Q: What is the starting design, and how does it sit on its target?

A: It is a helical minibinder against the tRNA-splicing endonuclease EndA of Methanosarcina mazei. All structures and outcomes here are computed, not measured.

Q: The target sequence is: MNLLKTQLKGDRVLAGKEAVAELYKTGYFGRPKDDGLELSLVEAAYLQSRGKLDIELEGKLLGFRAFFEQASLRQQNFELKYIVYKDLKERGYYVQPSAADFRVYPRGSHPGKSAAKIFVHVLSERQPLSVKLLQESVASAENVHKQFILAVVDEESDLTFYEIKSASPKGEMPEPFPAVKADATFLEDRVIAWDAEASGALYSRGFYGKMLDPERLQLSLVESLYLFSRGVIVVRDRKGKIFSFDEFVEKASEIEGSFLRKYSAYKALRDSGHVVKTGFKFGTHFRVYRKVESIEKIPHSEYLVNVIPEDYEFRLPVMSGAVRLANSVRKRMLFAVEKGEEVEYLDIGRVKM

The starting binder is: SPEVQEEIQKLLKEIQDLAKRAQEMGDPRAARLVQFLARNIKWFLERLLETGDELLLELAKQMIKRLEQRVKQLEQQAEEG

The predicted pose of the binder on its target:
Amino acid sequence: MNLLKTQLKGDRVLAGKEAVAELYKTGYFGRPKDDGLELSLVEAAYLQSRGKLDIELEGKLLGFRAFFEQASLRQQNFELKYIVYKDLKERGYYVQPSAADFRVYPRGSHPGKSAAKIFVHVLSERQPLSVKLLQESVASAENVHKQFILAVVDEESDLTFYEIKSASPKGEMPEPFPAVKADATFLEDRVIAWDAEASGALYSRGFYGKMLDPERLQLSLVESLYLFSRGVIVVRDRKGKIFSFDEFVEKASEIEGSFLRKYSAYKALRDSGHVVKTGFKFGTHFRVYRKVESIEKIPHSEYLVNVIPEDYEFRLPVMSGAVRLANSVRKRMLFAVEKGEEVEYLDIGRVKM
Amino acid sequence: SPEVQEEIQKLLKEIQDLAKRAQEMGDPRAARLVQFLARNIKWFLERLLETGDELLLELAKQMIKRLEQRVKQLEQQAEEG
């Protein structure tokens, strides 16, 4: 009935050989060593809070407050990691702390039964999240066939979990362009195609734009440059002069923030066989359809897409809002990362642990 | 027409050279814009190979000339800086 005596040393808590049987073999806490059991700071704090061990520093017994304050000085983000560790333990998970963050076993499994299948990274809602580092972390987890989860701790210490995956969305739309050519005019903040036959084909077979009336097609600026770049339309100003691409891009960029980046993702999604429409009503750049067979039977779109540069840093409250909205309408939230000529996708979704 | 297709191939080479020259200038924002424009002109030329539309070929030549002028201006600025 005596509590295990342990010693705080560096960023670890050391226990004798008796702790292997009492803590490791019963609950898989810590890491067995030749001369006992080595506990991480979060494991030690959790076990102390449950009355399972006493912790000494240089012969002095530490209460929970004193130990917690010591652990906070010795490990970056200790408080956040403890909140997440405690929550996962209380949910019934086996959790292995590591130098990065946590390796977690799926429900119904433990270290003696299977490998950890889940990597969990811990952040505060106030901390920026580099897209570049996130892509690297996700790739590392996927290279060893593991799920990557971000645990976000808010200011009230509530947790939200996100699954983050690389994605390669592919559509099922048939061959690209209707064999048509249309004259179009750039008016104010959009483009009008005037030819009734070409407009009808672009709308009903390509699912471009919106018919202004039975004969005329209204196009967005990204749709217009895409069709213009393929020679499907020719875009003129009000005086009848044909735009060069640099003139078009200059005017479009004055109207739309981040036009170049938005267009690069638009083209990538269209080229991979999708129908791509504005996501404005969802607060995103695009809503994306894997397949549309007819204008009369438009399915629900599968993805919402926001486009970001490769040096982007997420603000987590903004990311949370986008993901939550997508989940509420049963869509996947994709972040298209523009890398020069290429676009790479992150699929970010809220999950329950 | 073989003559139009040969000219389009020469224009594709010109576009590739312009994109490379812009990348070597060390101004990443200007290089990105030139490469974006070059990609769109390249797609336009690839469509012309399929159609042989000579009106669009003249438009492509005008766009390449404008891009070349932009690259030359950027090169002169880099030499003066």

Where do they meet?

A: Mainly along binder helices 2 and 3. The binder has 81 residues, so higher numbers always belong to the target. Binder Leu37, Asn40, Ile41, Phe44 and Met63 surround target Phe245, while Phe36 lies against Leu225, Val249, Leu260 and Tyr263. Salt bridges flank this largely hydrophobic patch. Each design is compared with the template, the best design so far.

Q: What happens with Arg39 to Leu in helix 2 and Leu55 to Phe in helix 3?

A: The modelled interface deteriorates sharply. Arg39 originally rests against target Glu341, and Leu55 has no stable partner. The altered binder cannot be placed reliably, so its contacts offer no explanation.

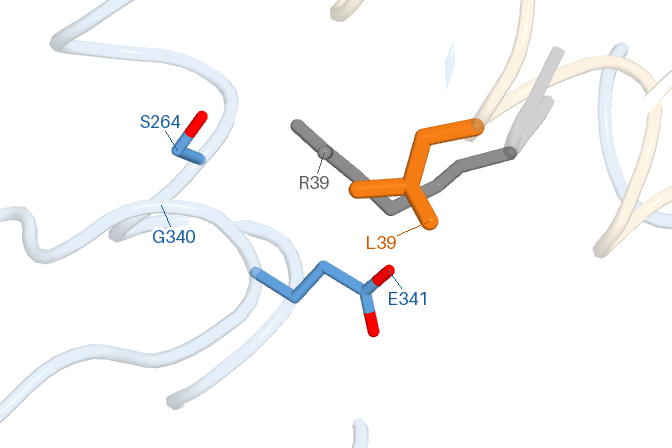
Arg39 to Leu near target Ser264, Gly340 and Glu341, with the old side chain gray, the new one orange and target residues blue. Each close-up shows one of several predicted models, with close polar atoms joined by dashes; the text follows the consensus of the predictions, so the two can differ.

Q: And Asn40 to Ile in helix 2, with Met63 to Phe and Leu67 to Met in helix 3?

A: This design comes out far behind in the prediction. In the template, Asn40 hydrogen-bonds to target Ser229 and Tyr263, Met63 touches Ser244 and Phe245, and Leu67 makes no lasting contact. The new placement is uncertain, and no single change can be blamed.

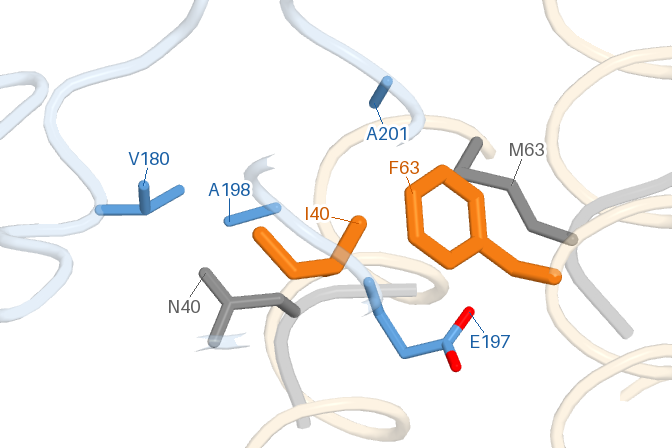
Asn40 to Ile and Met63 to Phe, with the old binder overlaid on the new pose, near target Val180, Glu197, Ala198 and Ala201.

Q: What about Leu37 to His in helix 2 and Leu59 to Glu in helix 3?

A: They are predicted to destabilize the complex greatly. Leu37 normally covers target Phe245 and Asp246, and Leu59 meets Phe228 and Ile242. No dependable pose emerges, but burying polar groups against these mostly greasy surfaces is plausibly costly.

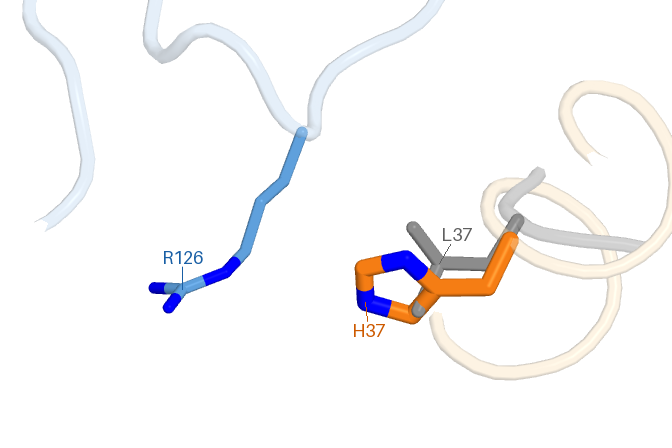
Leu37 to His, with the old binder overlaid on the new pose, near target Arg126.

Q: How do Asn40 to Ala, Trp43 to Leu and Met63 to Phe fare?

A: They underperform badly in silico. Ala40 still touches target Phe245 but loses the hydrogen bonds. Leu43, in helix 2, only grazes Ser229 and Lys267, where tryptophan leans on Tyr263 and Lys267. Phe63 reaches Phe228 as Leu59 leaves it. Shrinking two side chains without replacing their contacts may be the cost.

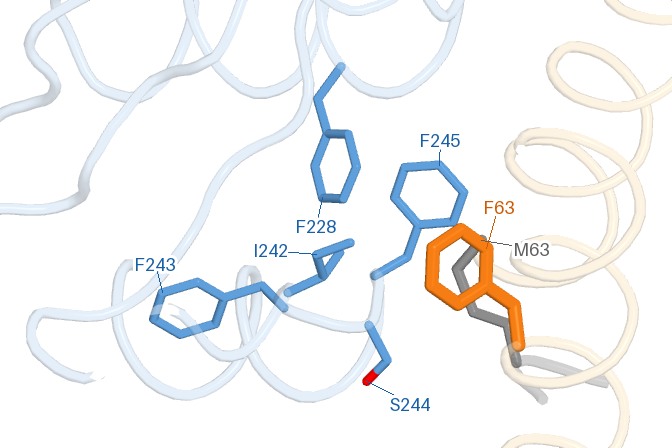
Met63 to Phe beside target Phe228, Ile242, Phe243, Ser244 and Phe245.

Q: What of Arg39 to Met, Trp43 to Glu and Glu50 to Gln, all in helix 2?

A: The modelled interface improves greatly, and this becomes the template. Met39 lies against target Lys267 instead of Glu341. Glu43 trades the tryptophan's contacts for Ser229 and a salt bridge with Arg230, while position 50 stays off the interface. Removing a positive charge near Lys267 and adding a negative one near Arg230 probably suits this basic patch, though no change is isolated.

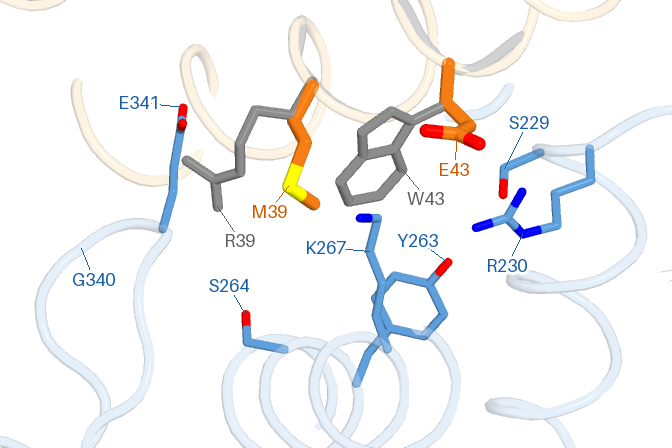
Trp43 to Glu and Arg39 to Met among target Ser229, Arg230, Tyr263, Lys267 and Glu341.

Q: What does Asn40 to Ile do alone?

A: It comes out level in the prediction, so the template stays. Isoleucine gives up the hydrogen bond to target Tyr263 and contact with Ser229, keeps Phe245 and gains Leu225. Hydrophobic contact seems to offset the polar loss.

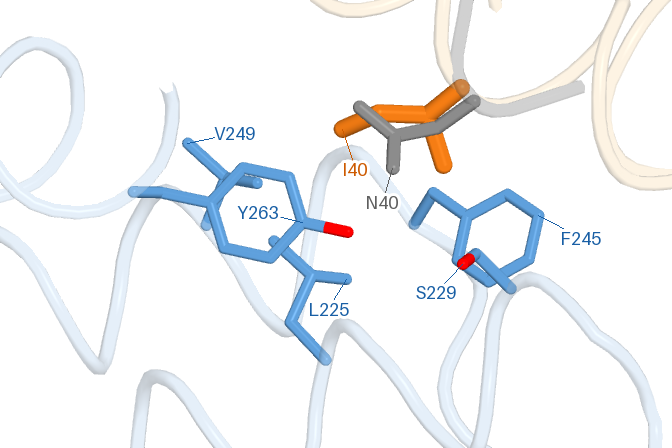
Asn40 to Ile among target Leu225, Ser229, Phe245, Val249 and Tyr263.

Q: And Arg47 to Tyr, further along helix 2?

A: Predicted binding is about the same, and the change is dropped. Tyrosine keeps contact with target Arg230, adds Gly231 and removes a close pairing of positive charges. However, binder Glu43 loses its salt bridge to Arg230, which may cancel the benefit.

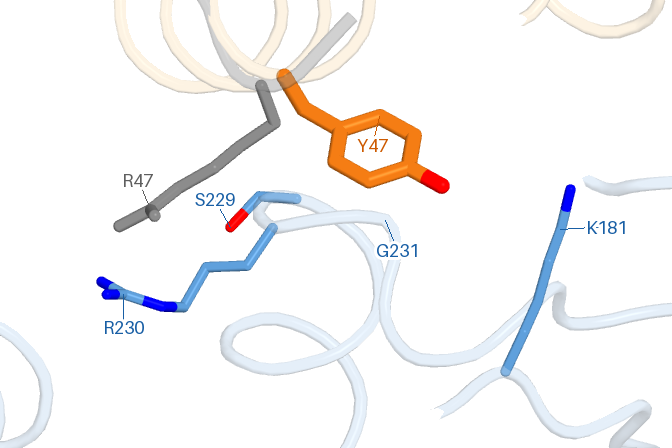
Arg47 to Tyr near target Lys181, Ser229, Arg230 and Gly231.

Q: How about Gln23 to Lys in helix 1 and Leu49 to Met in helix 2?

A: The design ties with the template in silico and is not kept. Neither position steadily touches the target before or after, which fits that result.

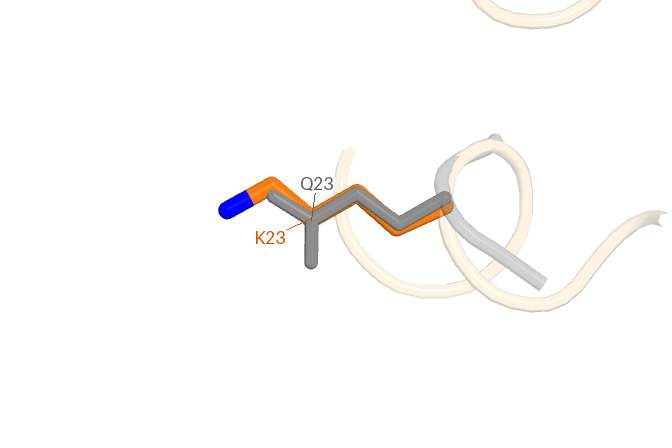
Gln23 to Lys, with no target residue close enough to draw.

Q: What comes of Met25 to Leu, Leu55 to Phe and Met63 to Phe?

A: The modelled interface holds steady, as does the template. Position 25, in helix 1, remains out of contact. Phe55 settles against target Lys181, which leucine only brushes. Phe63 gains Phe228 while binder Leu59 loses it, so the rings may largely redistribute contact.

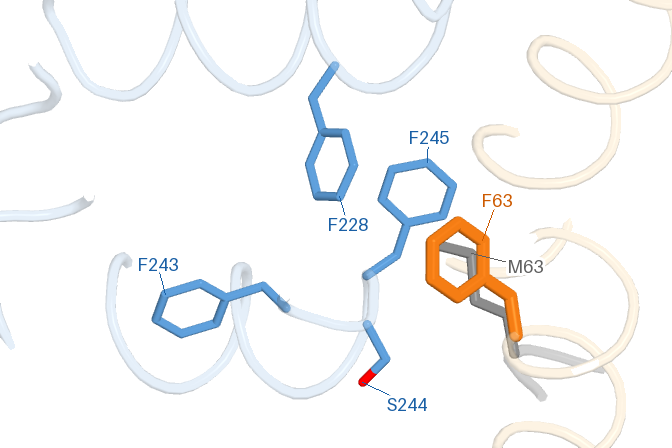
Met63 to Phe beside target Phe228, Phe243, Ser244 and Phe245.

Q: And Gln35 to Arg, Asn40 to Ile and Leu55 to Phe?

A: This design is predicted to bind slightly more tightly and becomes the template. Ile40 again meets target Leu225 and Phe245, and Phe55 spans Lys181 and Ile242. Position 35, in helix 2, loses its faint contact with Glu341. The added hydrophobic packing may help, although Ile40 alone makes no clear difference.

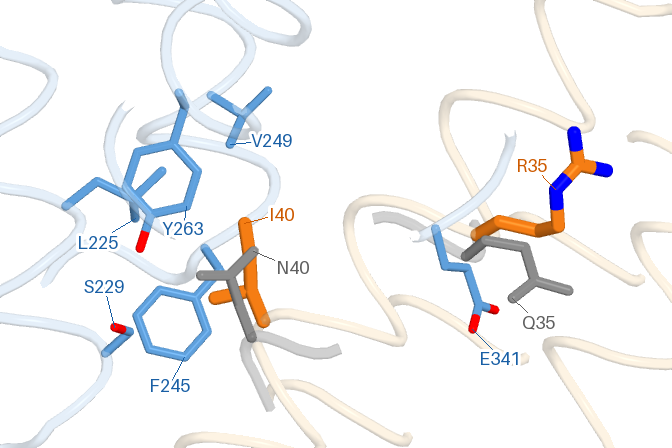
Asn40 to Ile and Gln35 to Arg with target Leu225, Ser229, Phe245, Tyr263 and Glu341.

Q: What about Met39 to Trp and Ile40 to Met?

A: Predicted stability is essentially unchanged, so neither is kept. Trp39 rests on target Lys267 and Glu341, where methionine now only skims Tyr263 and Lys267. Met40 keeps isoleucine's partners. Binder Phe36 loses Leu225 and Val249, perhaps offsetting the gain.

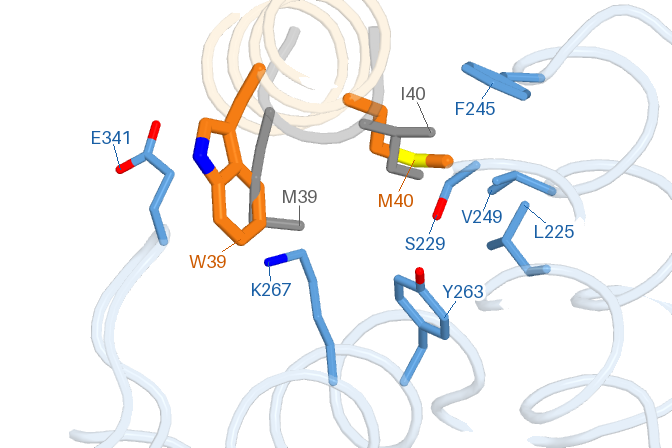
Ile40 to Met and Met39 to Trp with target Leu225, Phe245, Tyr263, Lys267 and Glu341.

Q: How do Gln23 to Lys, Gln50 to Tyr and Met63 to Phe compare?

A: They come out even in the prediction, leaving the template in place. Positions 23 and 50 still lack stable partners, and Phe63 covers target Phe228, Ser244 and Phe245, just as methionine does in this template.

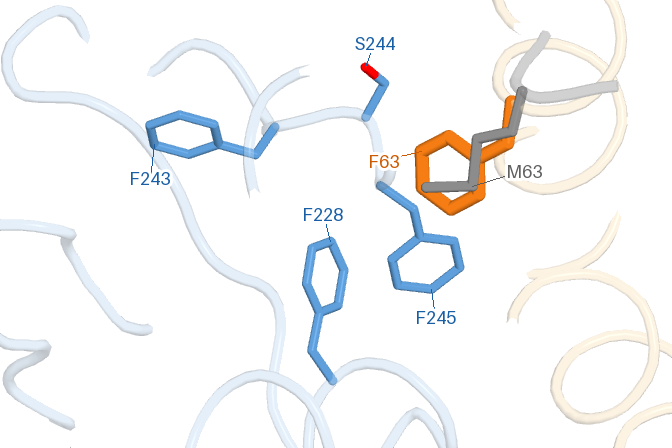
Met63 to Phe near target Phe228, Phe243, Ser244 and Phe245.

Q: And Met25 to Leu, Leu33 to Ile and Met63 to Phe?

A: The design slightly outperforms the template in silico and replaces it. Leu25 makes no steady contact. Ile33, in helix 2, grazes target Leu260 but no longer Val249, and Phe63 keeps Ser244 and Phe245 without Phe228. Elsewhere, binder Arg47 gains a hydrogen bond to the Phe177 backbone, and Arg66 adds packing against Ser244. The changed residues' own contacts do not explain the gain.

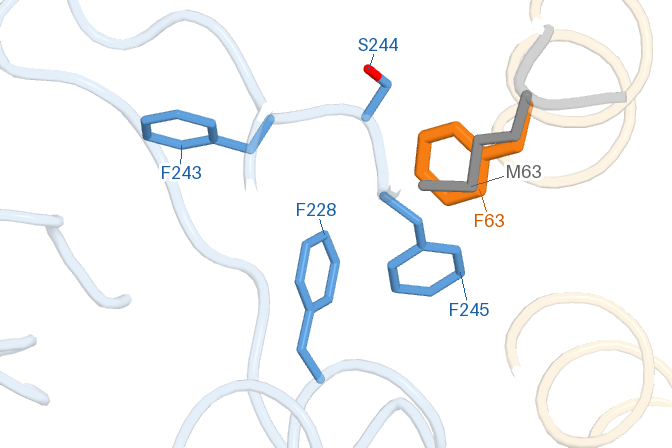
Met63 to Phe alongside target Phe228, Phe243, Ser244 and Phe245.

Q: What does Arg70 to His do in helix 3?

A: The design is predicted to bind more weakly, so arginine stays. It only brushes target Asp246, but histidine loses even that. Being shorter and mostly neutral, histidine probably forfeits attraction to this acidic patch.

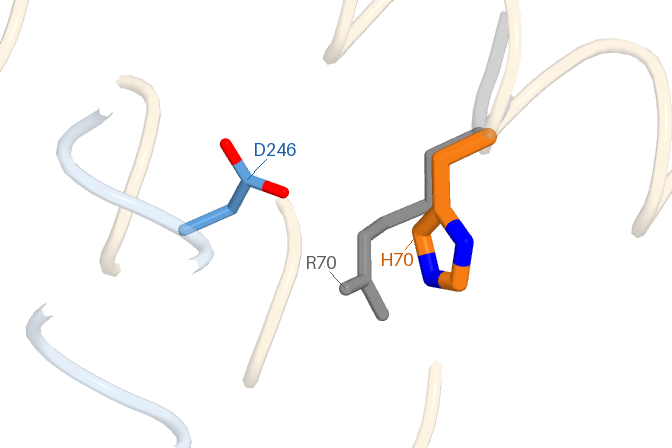
Arg70 to His near target Asp246.

Q: Which design is best overall?

A: The one carrying Leu25, Ile33, Arg35, Met39, Ile40, Glu43, Gln50, Phe55 and Phe63. It comes out far ahead of the start, with a confidently predicted interface.

Its sequence is: SPEVQEEIQKLLKEIQDLAKRAQELGDPRAARIVRFLAMIIKEFLERLLQTGDEFLLELAKQFIKRLEQRVKQLEQQAEEG

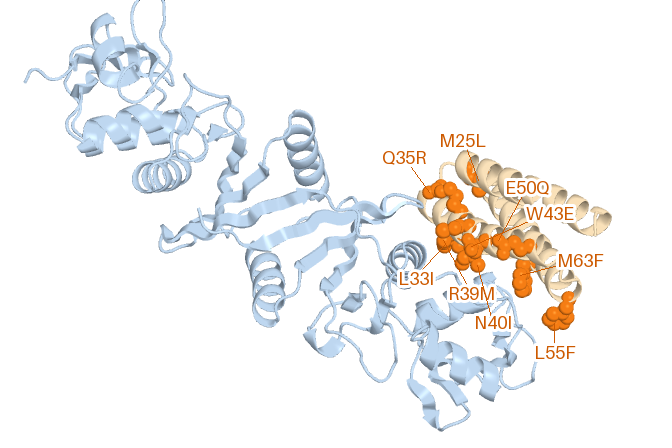
The whole final complex, with the target pale blue, the binder pale orange and side chains that differ from the start as orange spheres.

Q: So what does this target want from a binder?

A: The predictions favor a hydrophobic centre: binder Leu37, Ile40, Ile41, Phe44 and Phe63 around target Phe245, Phe36 against Leu225 and Tyr263, and Phe55 and Leu59 over Ile242. Position 40 also accepts Asn or Met, and 63 accepts Met.

At the rim, they favor complementary charges: binder Glu43 and Asp53 facing target Arg230 and Lys181, Arg32 facing Glu338, and Arg66 and Arg70 near Asp246. Met or Trp suits position 39, beside target Lys267.

They disfavor histidine at 70. With less certainty, because the changes come in groups, they also disfavor polar residues at 37 and 59, Ala40 with Leu43, and Leu39 with Phe55.